The target is the glycine cleavage system H protein from Basidiomycota.

Target sequence: MLAAPLRTACFSSLRAAARATPRSVPRVSAARSFQTSSVSNAIKTLYTAEHEWLKYNDETNEGVLGITDHAQNSLGDVVYLELPAVELEVSKGDQIGSVESVKAASDIYSPVSGIVSEVNEKLNDEMTLVNKSPEHEGWFAKLRLTNPAEIDELLSEEAYKAILEH

Starting binder sequence: SMEELFDELLRDLKQVLPPEVYDEVERMVRAHREEKGGNYEVEPVVYLLADLLMLFKANLPPRTFQKAKAHVRQYRALMIEEINQ

Predicted starting complex, target first:
């Protein structure tokens, strides 16, 4: 009996209710919802020197974050994974999670500033997806970017592969 | 030695953990030490420490969790090196 079903200590006693001013979103009437279903040049896969990838959609300003195949190979089998909370706001370079294996532990840093819109909850039960499918099913989090210009600071696939060779 | 590293980990964790969480850590560590009888292996130790981190995540405020996690990571590295000598 290794896992205790324990409740997280209740620390969020304060709601931001009285302080929160809902942001006014302009109502855009008659705007067509454009479904880009044919060919999209919006998706770019970008990298960091710390072996993180970001699949960025410049039409939606959203990115999906994970670790590269090189990173999972260097780490080995994952035994502990810490994912960020949904709605967490991070700046570029902030710790957004961590990965631990038998061989190593590594913090994961956000390559861009943004707000976490989704996390891969499947990893809570199937951490090995990080090893088996690091660049697809093993994604960590989705971000809505707050500073899209930071994309220009990331590595292209070709630049990243050049780092791996040396 | 591994026994010294476990003793030091428990000492450091006792300083930061609430008593009820520390008591569970002590039980988990003691059970592991009894099971191995001094013959430690890297994988079982890493799994033990990962289980401690899961316990901490579920039961500690974020600030306390980060302090406890730092101790576990420090001793994880030392224990792996000790076993591999």
């Amino acid at each position: 009996m290794l896992a205790a079903p324990l409740r997280t200590a209740c620390f969020s006693s304060l709601r931001a209710a009285a302080r929160a001013t809902p942001r006014s979103v302009p109502r855009v009437s008659a705007a067509r919802s454009f479904q880009t279903s044919s060919v999209s040049n919006a998706i770019k896969t970008l990298y960091t020197a710390e072996h993180e990838w970001l699949k960025y959609n410049d039409e939606t300003n959203e990115g999906v974050l994970g670790i590269t195949d090189h990173a999972q190979n260097s780490l080995g089998d994952v035994v502990y994974l810490e994912l960020p909370a949904v709605e967490l706001e991070v700046s570029k370079g902030d710790q957004i999670g961590s990965v631990e294996s038998v061989k190593a532990a590594s913090d994961i840093y956000s390559p861009v500033s943004g707000i976490v819109s989704e996390v891969n909850e499947k990893l809570n039960d199937e951490m090995t997806l990080v090893n088996k499918s690091p660049e697809h099913e093993g994604w960590f989090a989705k971000l809505r970017l707050t500073n899209p210009a930071e994309i220009d600071e990331l590595l292209s696939e070709e630049a990243y592969k050049a780092i791996l060779e040396h | 030695s591994m026994e010294e590293l476990f003793d030091e980990l428990l000492r450091d964790l006792k300083q930061v953990l609430p008593p009820e969480v520390y008591d569970e850590v002590e039980r988990m560590v003691r059970a592991h030490r009894e099971e191995k009888g001094g013959n430690y292996e890297v994988e079982p130790v890493v799994y033990l420490l990962a289980d401690l981190l899961m316990l901490f995540k579920a039961n500690l405020p974020p600030r306390t969790f980060q302090k406890a996690k730092a101790h576990v990571r420090q001793y994880r590295a030392l224990m792996i090196e000790e076993i591999n000598q």

All structures and outcomes here come from computational prediction, and none has been tested experimentally.

The first candidate changes lysine 69 to glutamate in the binder's fourth helix, and it scores below the parent sequence, which for now is the starting binder. The substitution reverses a charge, but neither version settles reliably on the target, so no particular contact explains the drop.

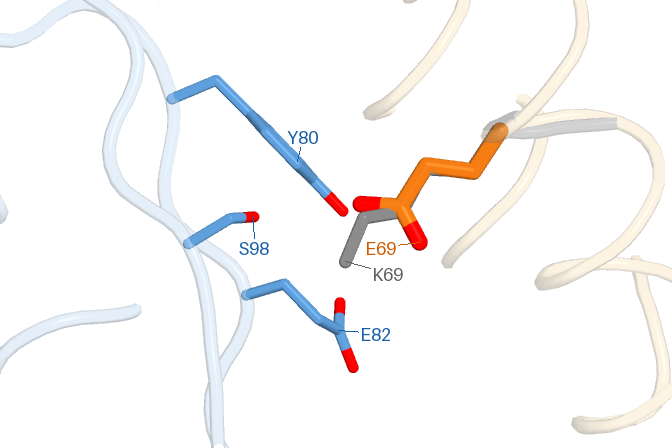
Lysine 69 to glutamate near target Tyr80, Glu82 and Ser98, with the old binder overlaid on the new pose, the old side chain gray, the new one orange and target residues blue. Dashes in these pictures mark polar contacts in a single prediction; the text goes by what most predictions agree on, which may be fewer bonds.

Changing valine 46 to asparagine, in the third helix, is predicted to be deleterious. A polar amide replaces a hydrophobic branch, but the binder's placement remains uncertain and the cause cannot be traced.

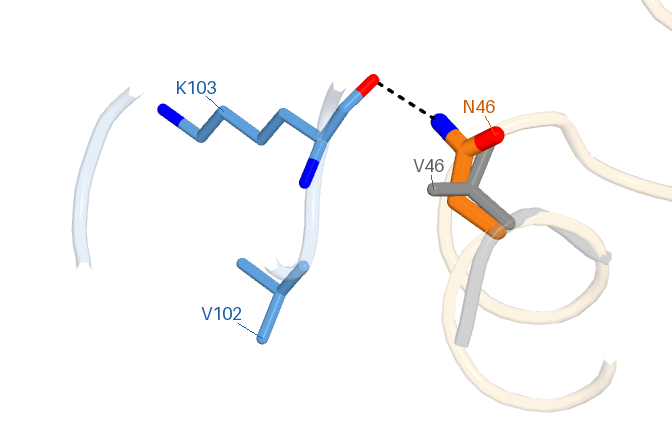
Valine 46 to asparagine near target Val102 and Lys103, with the old binder overlaid on the new pose.

One turn further along, alanine 50 to aspartate is predicted to destabilize the complex. Aspartate is less comfortable than alanine in mid-helix and is costly to bury, although without a dependable pose either explanation is conjecture.

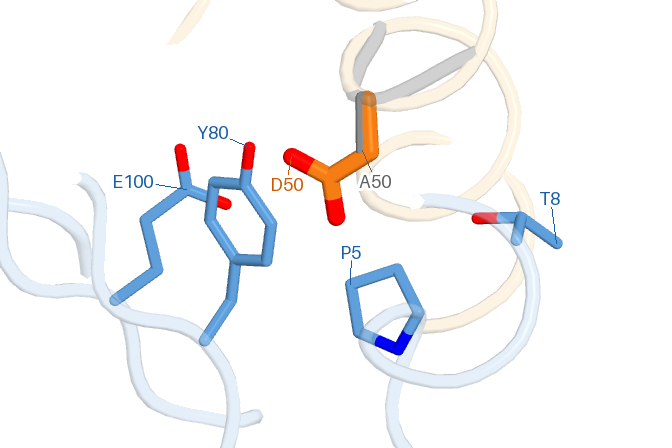
Alanine 50 to aspartate with target Pro5, Thr8, Tyr80 and Glu100, the old binder overlaid on the new pose.

With methionine 54 to arginine, also in the third helix, the binder is predicted to bind better. A well-defined complex now appears, in which Arg54 hydrogen bonds to the backbone of target Val79 and lies against target Tyr80. Arginine probably suits this strand because it combines a long packing surface with hydrogen bond donors that methionine lacks. This candidate becomes the parent sequence.

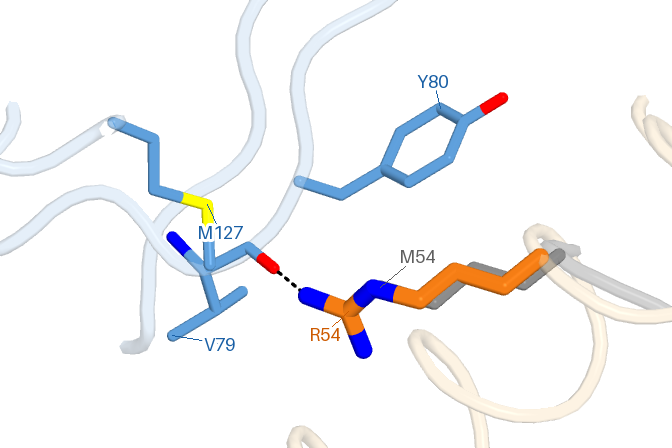
Methionine 54 to arginine beside target Val79, Tyr80 and Met127.

The next candidate combines valine 46 to tyrosine, alanine 50 to isoleucine and arginine 54 to valine, and it scores far below the parent sequence. In the parent, binder Val46 rests on target Val102 and binder Ala50 on target Val79. The candidate enlarges both side chains while removing the Arg54 hydrogen bond, and its placement becomes uncertain. Crowding and lost anchoring are both plausible, but their effects cannot be separated.

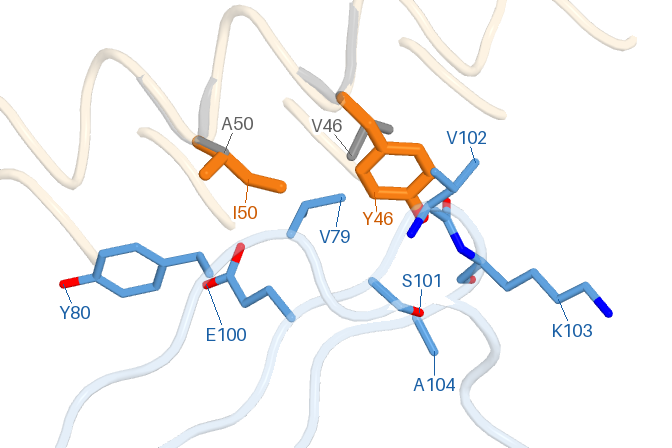
Valine 46 to tyrosine and alanine 50 to isoleucine, overlaid on the earlier pose near target Val79, Tyr80 and Glu100 through Ala104.

Together, glutamate 34 to arginine, arginine 54 to phenylalanine and phenylalanine 65 to histidine are predicted to be neutral. Position 34, in the second helix, has no lasting contact with the target in either form. Phe54 gives up the backbone hydrogen bond but nestles against target Tyr80 and Met127. In the fourth helix, His65 hydrogen bonds to target Tyr80 and Glu82, which Phe65 only grazes. Gains and losses may cancel, and the parent sequence stays.

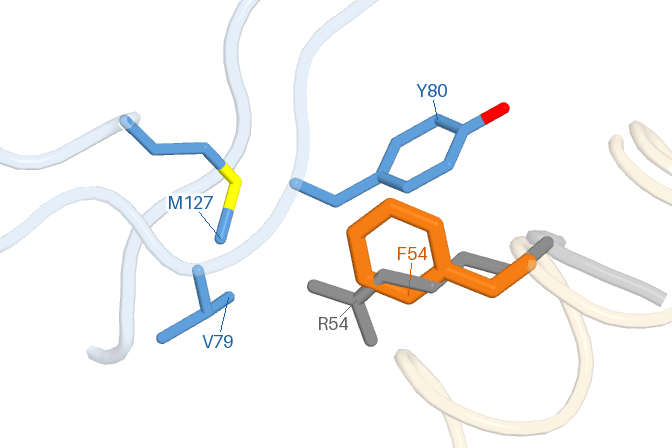
Arginine 54 to phenylalanine beside target Val79, Tyr80 and Met127.

On its own, valine 46 to phenylalanine is predicted to destabilize the complex strongly. The contact with target Val102 gives way to an ill-defined pose. Since both side chains are hydrophobic, size is the likely problem: there seems to be no room for a ring against this target loop.

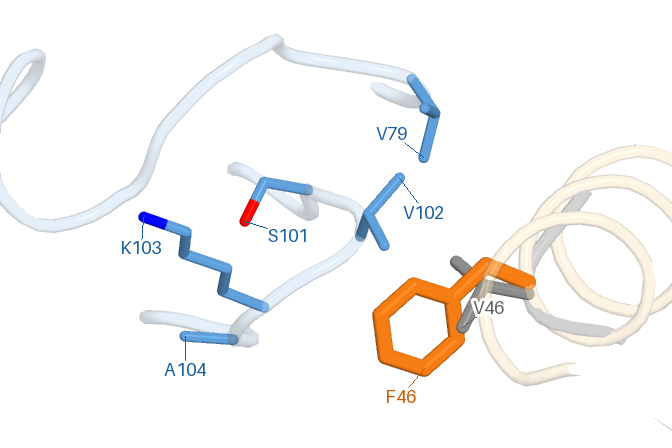
Valine 46 to phenylalanine, overlaid on the earlier pose near target Val79 and Ser101 through Ala104.

Substituting glutamine 66 to tyrosine in the fourth helix leaves the prediction essentially unchanged. Tyrosine keeps glutamine's hydrogen bond to target Glu82 and also leans on that residue, while binder Lys69 gains a hydrogen bond to target Ser98. Extra contacts do not necessarily mean a better design, and the substitution is not kept.

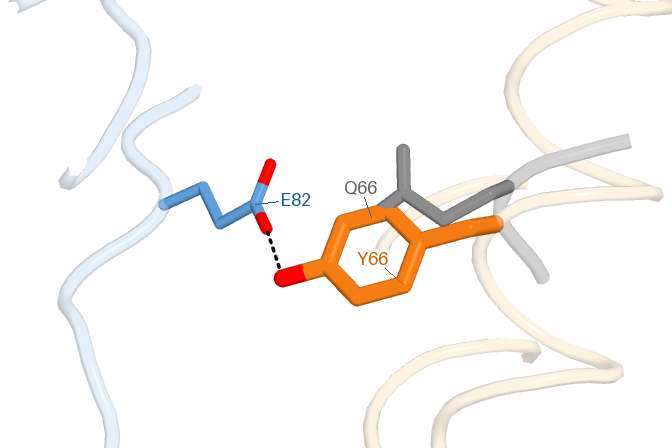
Glutamine 66 to tyrosine beside target Glu82.

The candidate carrying arginine 73 to lysine, further along that helix, is predicted to bind worse. Arg73 forms salt bridges with target Glu100 and Asp107, whereas lysine only brushes them. Positive charge alone appears insufficient, probably because arginine's longer reach and broad guanidinium group let it engage both carboxylates at once.

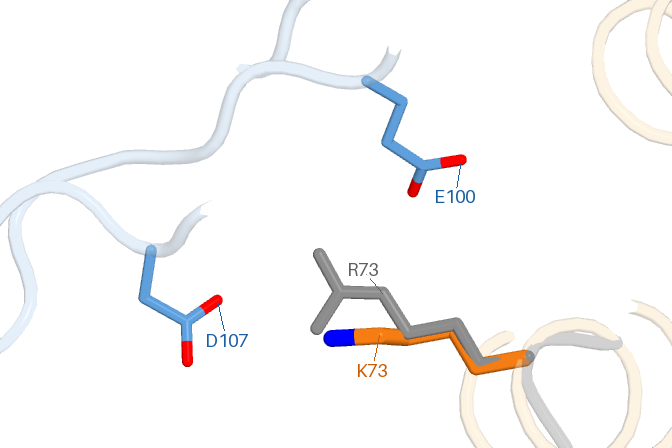
Arginine 73 to lysine near target Glu100 and Asp107, with the old binder overlaid on the new pose.

Arginine 54 to histidine scores below the parent sequence. The binder no longer has a reliable placement, and Arg54's contacts with target Val79 and Tyr80 go with it. Histidine may be too short to reproduce the hydrogen bond, yet too polar to offer the hydrophobic packing seen with phenylalanine.

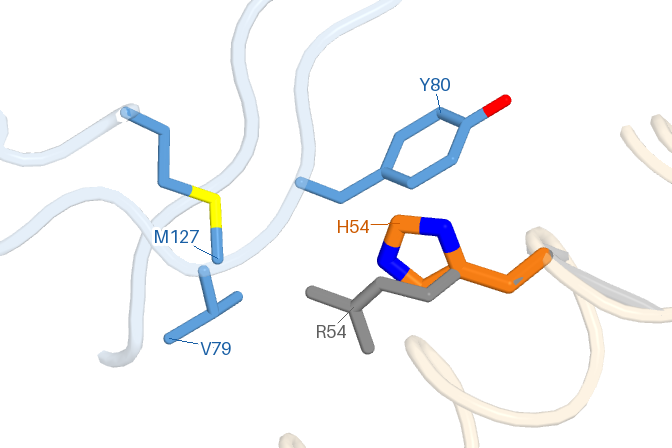
Arginine 54 to histidine, overlaid on the earlier pose near target Val79, Tyr80 and Met127.

Valine 46 to alanine is predicted to stabilize the complex greatly. Alanine still touches target Val102, and new packing appears elsewhere: binder Leu53 meets target Glu100, binder Arg73 meets target Ala105, and binder Ile80 meets target Lys103. The smaller side chain probably lets the third and fourth helices sit closer to the target, which fits the poor results with larger residues here. Ala46 joins Arg54 in the parent sequence.

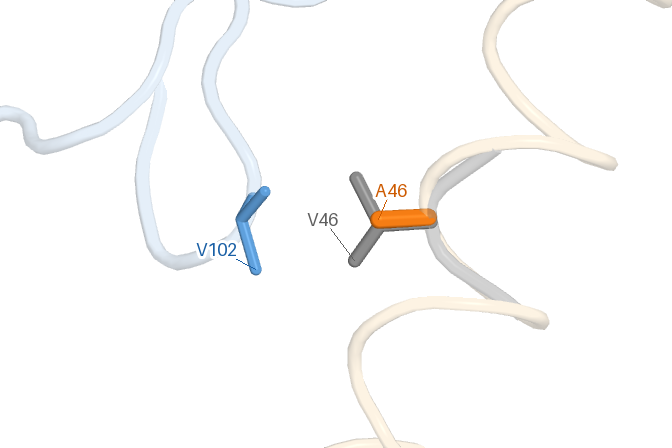
Valine 46 to alanine beside target Val102, with the old binder overlaid on the new pose.

In the fourth helix, arginine 76 to glutamate is predicted to be highly deleterious. Arg76 makes a salt bridge with target Glu100, and after the charge reversal no dependable pose remains. An attraction has presumably become a repulsion between two carboxylates.

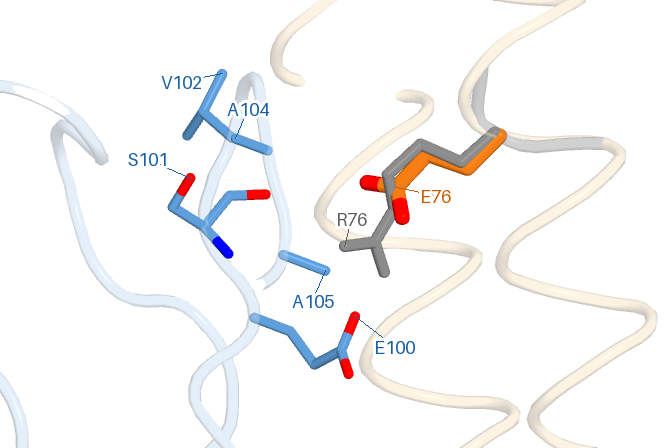
Arginine 76 to glutamate, overlaid on the earlier pose near target Glu100, Ser101, Val102, Ala104 and Ala105.

With alanine 46 to glutamate, the binder is predicted to bind much worse. The snug contact with target Val102 is replaced by an uncertain placement. Glutamate is both larger and charged, so it likely fits poorly against a hydrophobic side chain in a tight space.

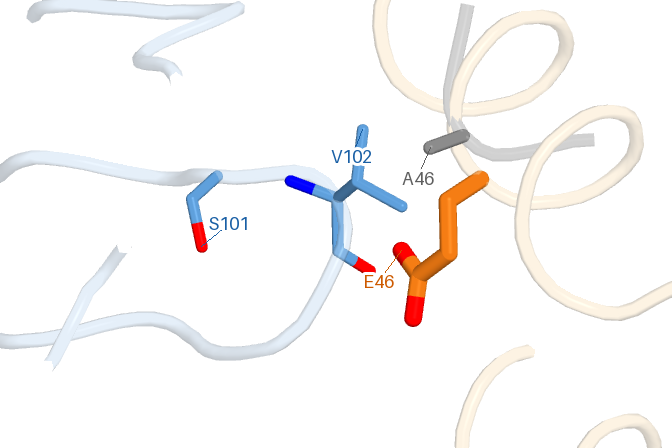
Alanine 46 to glutamate near target Ser101 and Val102.

Another candidate brings together glutamate 20 to serine, lysine 36 to glutamine and proline 62 to glutamine, and it scores above the parent sequence. Positions 20 and 36, in the second helix, have no persistent target contact before or after. In the fourth helix, Gln62 donates a hydrogen bond to target Glu82, where proline made no stable contact. That bond may help, but no substitution is tested alone, so the gain belongs to the group. All three are carried forward.

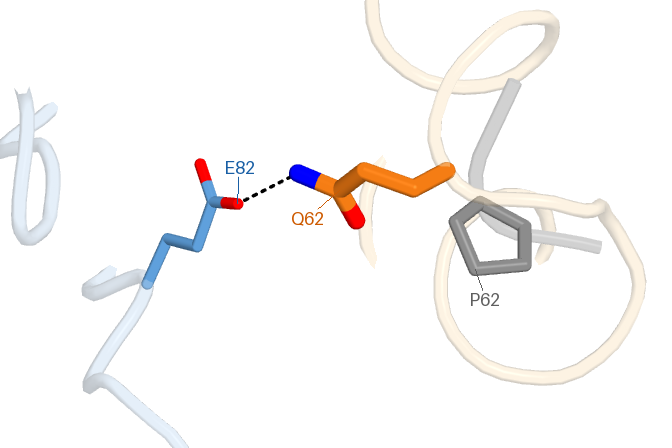
Proline 62 to glutamine beside target Glu82.

Leucine 9 to phenylalanine, in the first helix, is predicted to be beneficial. Neither residue has a sustained contact with the target. Binder Arg76 gains packing against target Lys103, while target Glu82 loses its salt bridge with binder Lys57 and its hydrogen bonds with binder Gln62 and Gln66. These contacts do not readily explain the gain, which may arise indirectly from altered packing within the binder. Phe9 enters the parent sequence.

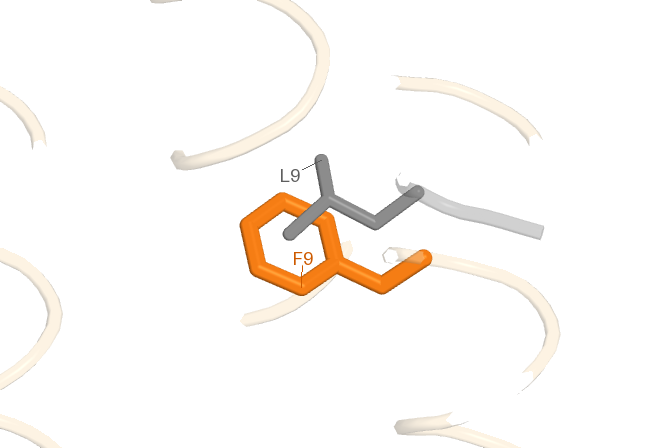
Leucine 9 to phenylalanine, with no target residue near enough to be drawn.

Arginine 73 to asparagine scores far below the parent sequence. Arg73 lies against target Glu100 and Ala105 and forms salt bridges with Glu100 and Asp107, while the short, neutral asparagine only skims Glu100. Binder Leu53, Phe65 and Arg76 also lose packing against target Glu100, Glu82 and Lys103, respectively. A new hydrogen bond from binder Lys69 to target Ser98 does not compensate, suggesting that Arg73 supports the interface well beyond its own contacts.

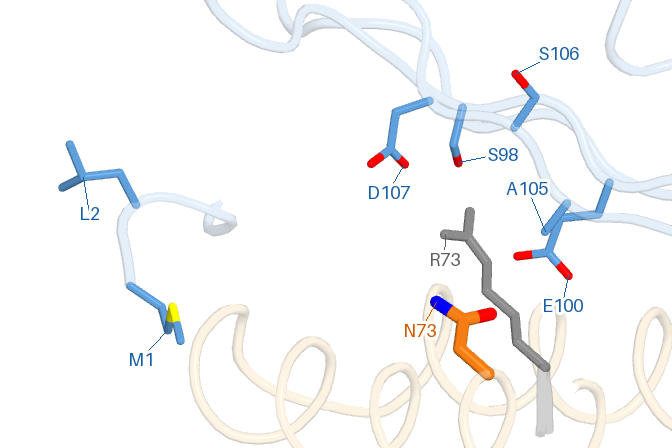
Arginine 73 to asparagine, with target residues including Ser98, Glu100, Ala105 and Asp107.

Changing arginine 73 to leucine is predicted to destabilize the complex severely. Leucine cannot form salt bridges and makes only glancing contact with target Glu100 and Ala105. The binder shifts, gaining a salt bridge from its Lys57 to target Glu82 but losing the packing of its Leu53 with target Glu100 and its Arg76 with target Lys103 and Ala104. Taken with lysine and asparagine, this suggests that the site needs arginine's charge and shape together.

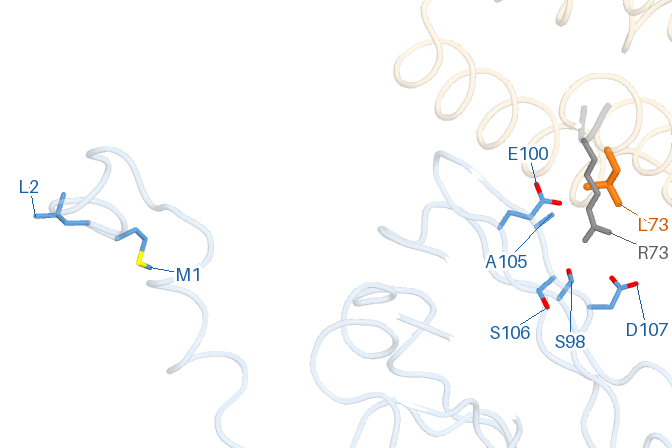
Arginine 73 to leucine, with target residues including Glu100, Ala105, Ser106 and Asp107.

The best design carries Phe9, Ser20, Gln36, Ala46, Arg54 and Gln62. It scores far above the starting binder, and its interface is predicted with confidence.

Final binder sequence: SMEELFDEFLRDLKQVLPPSVYDEVERMVRAHREEQGGNYEVEPVAYLLADLLRLFKANLPQRTFQKAKAHVRQYRALMIEEINQ

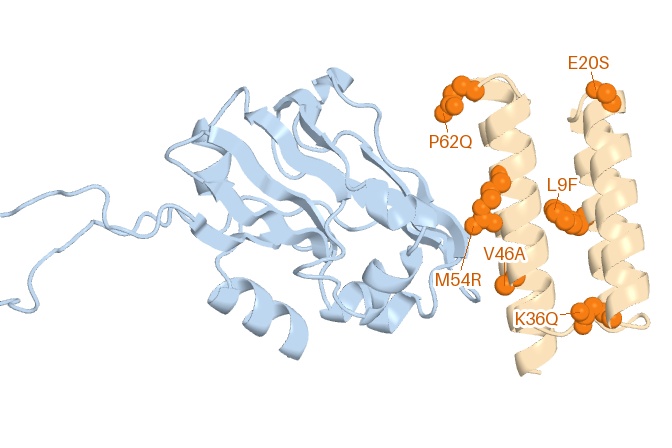
The whole final complex, with the target pale blue, the binder pale orange and the side chains that differ from the start as orange spheres.

Against this target, the predictions favor an interface carried by the binder's third and fourth helices. The third needs a small, nonpolar residue at position 46, with alanine the best of those tried opposite target Val102. Binder Tyr47 and Ala50 cover target Val79, and binder Leu53 lies across target Tyr80 and Glu100. Position 54 favors arginine, which both bonds to the Val79 backbone and rests on Tyr80, although phenylalanine is tolerated alongside other substitutions.

The fourth helix supplies positive charge to the target's acidic residues. Arg73 spans target Glu100 and Asp107, and Arg76 pairs with Glu100, hydrogen bonds to the Ser101 backbone and lies along Lys103 and Ala104. Binder Lys69 forms a salt bridge with target Glu82, while binder Phe65 and Ile80 add packing at target Glu82 and Lys103, respectively. The predictions argue against bulky or polar residues at position 46, histidine at 54, acidic residues at 50, 69 or 76, and replacing Arg73, even with lysine.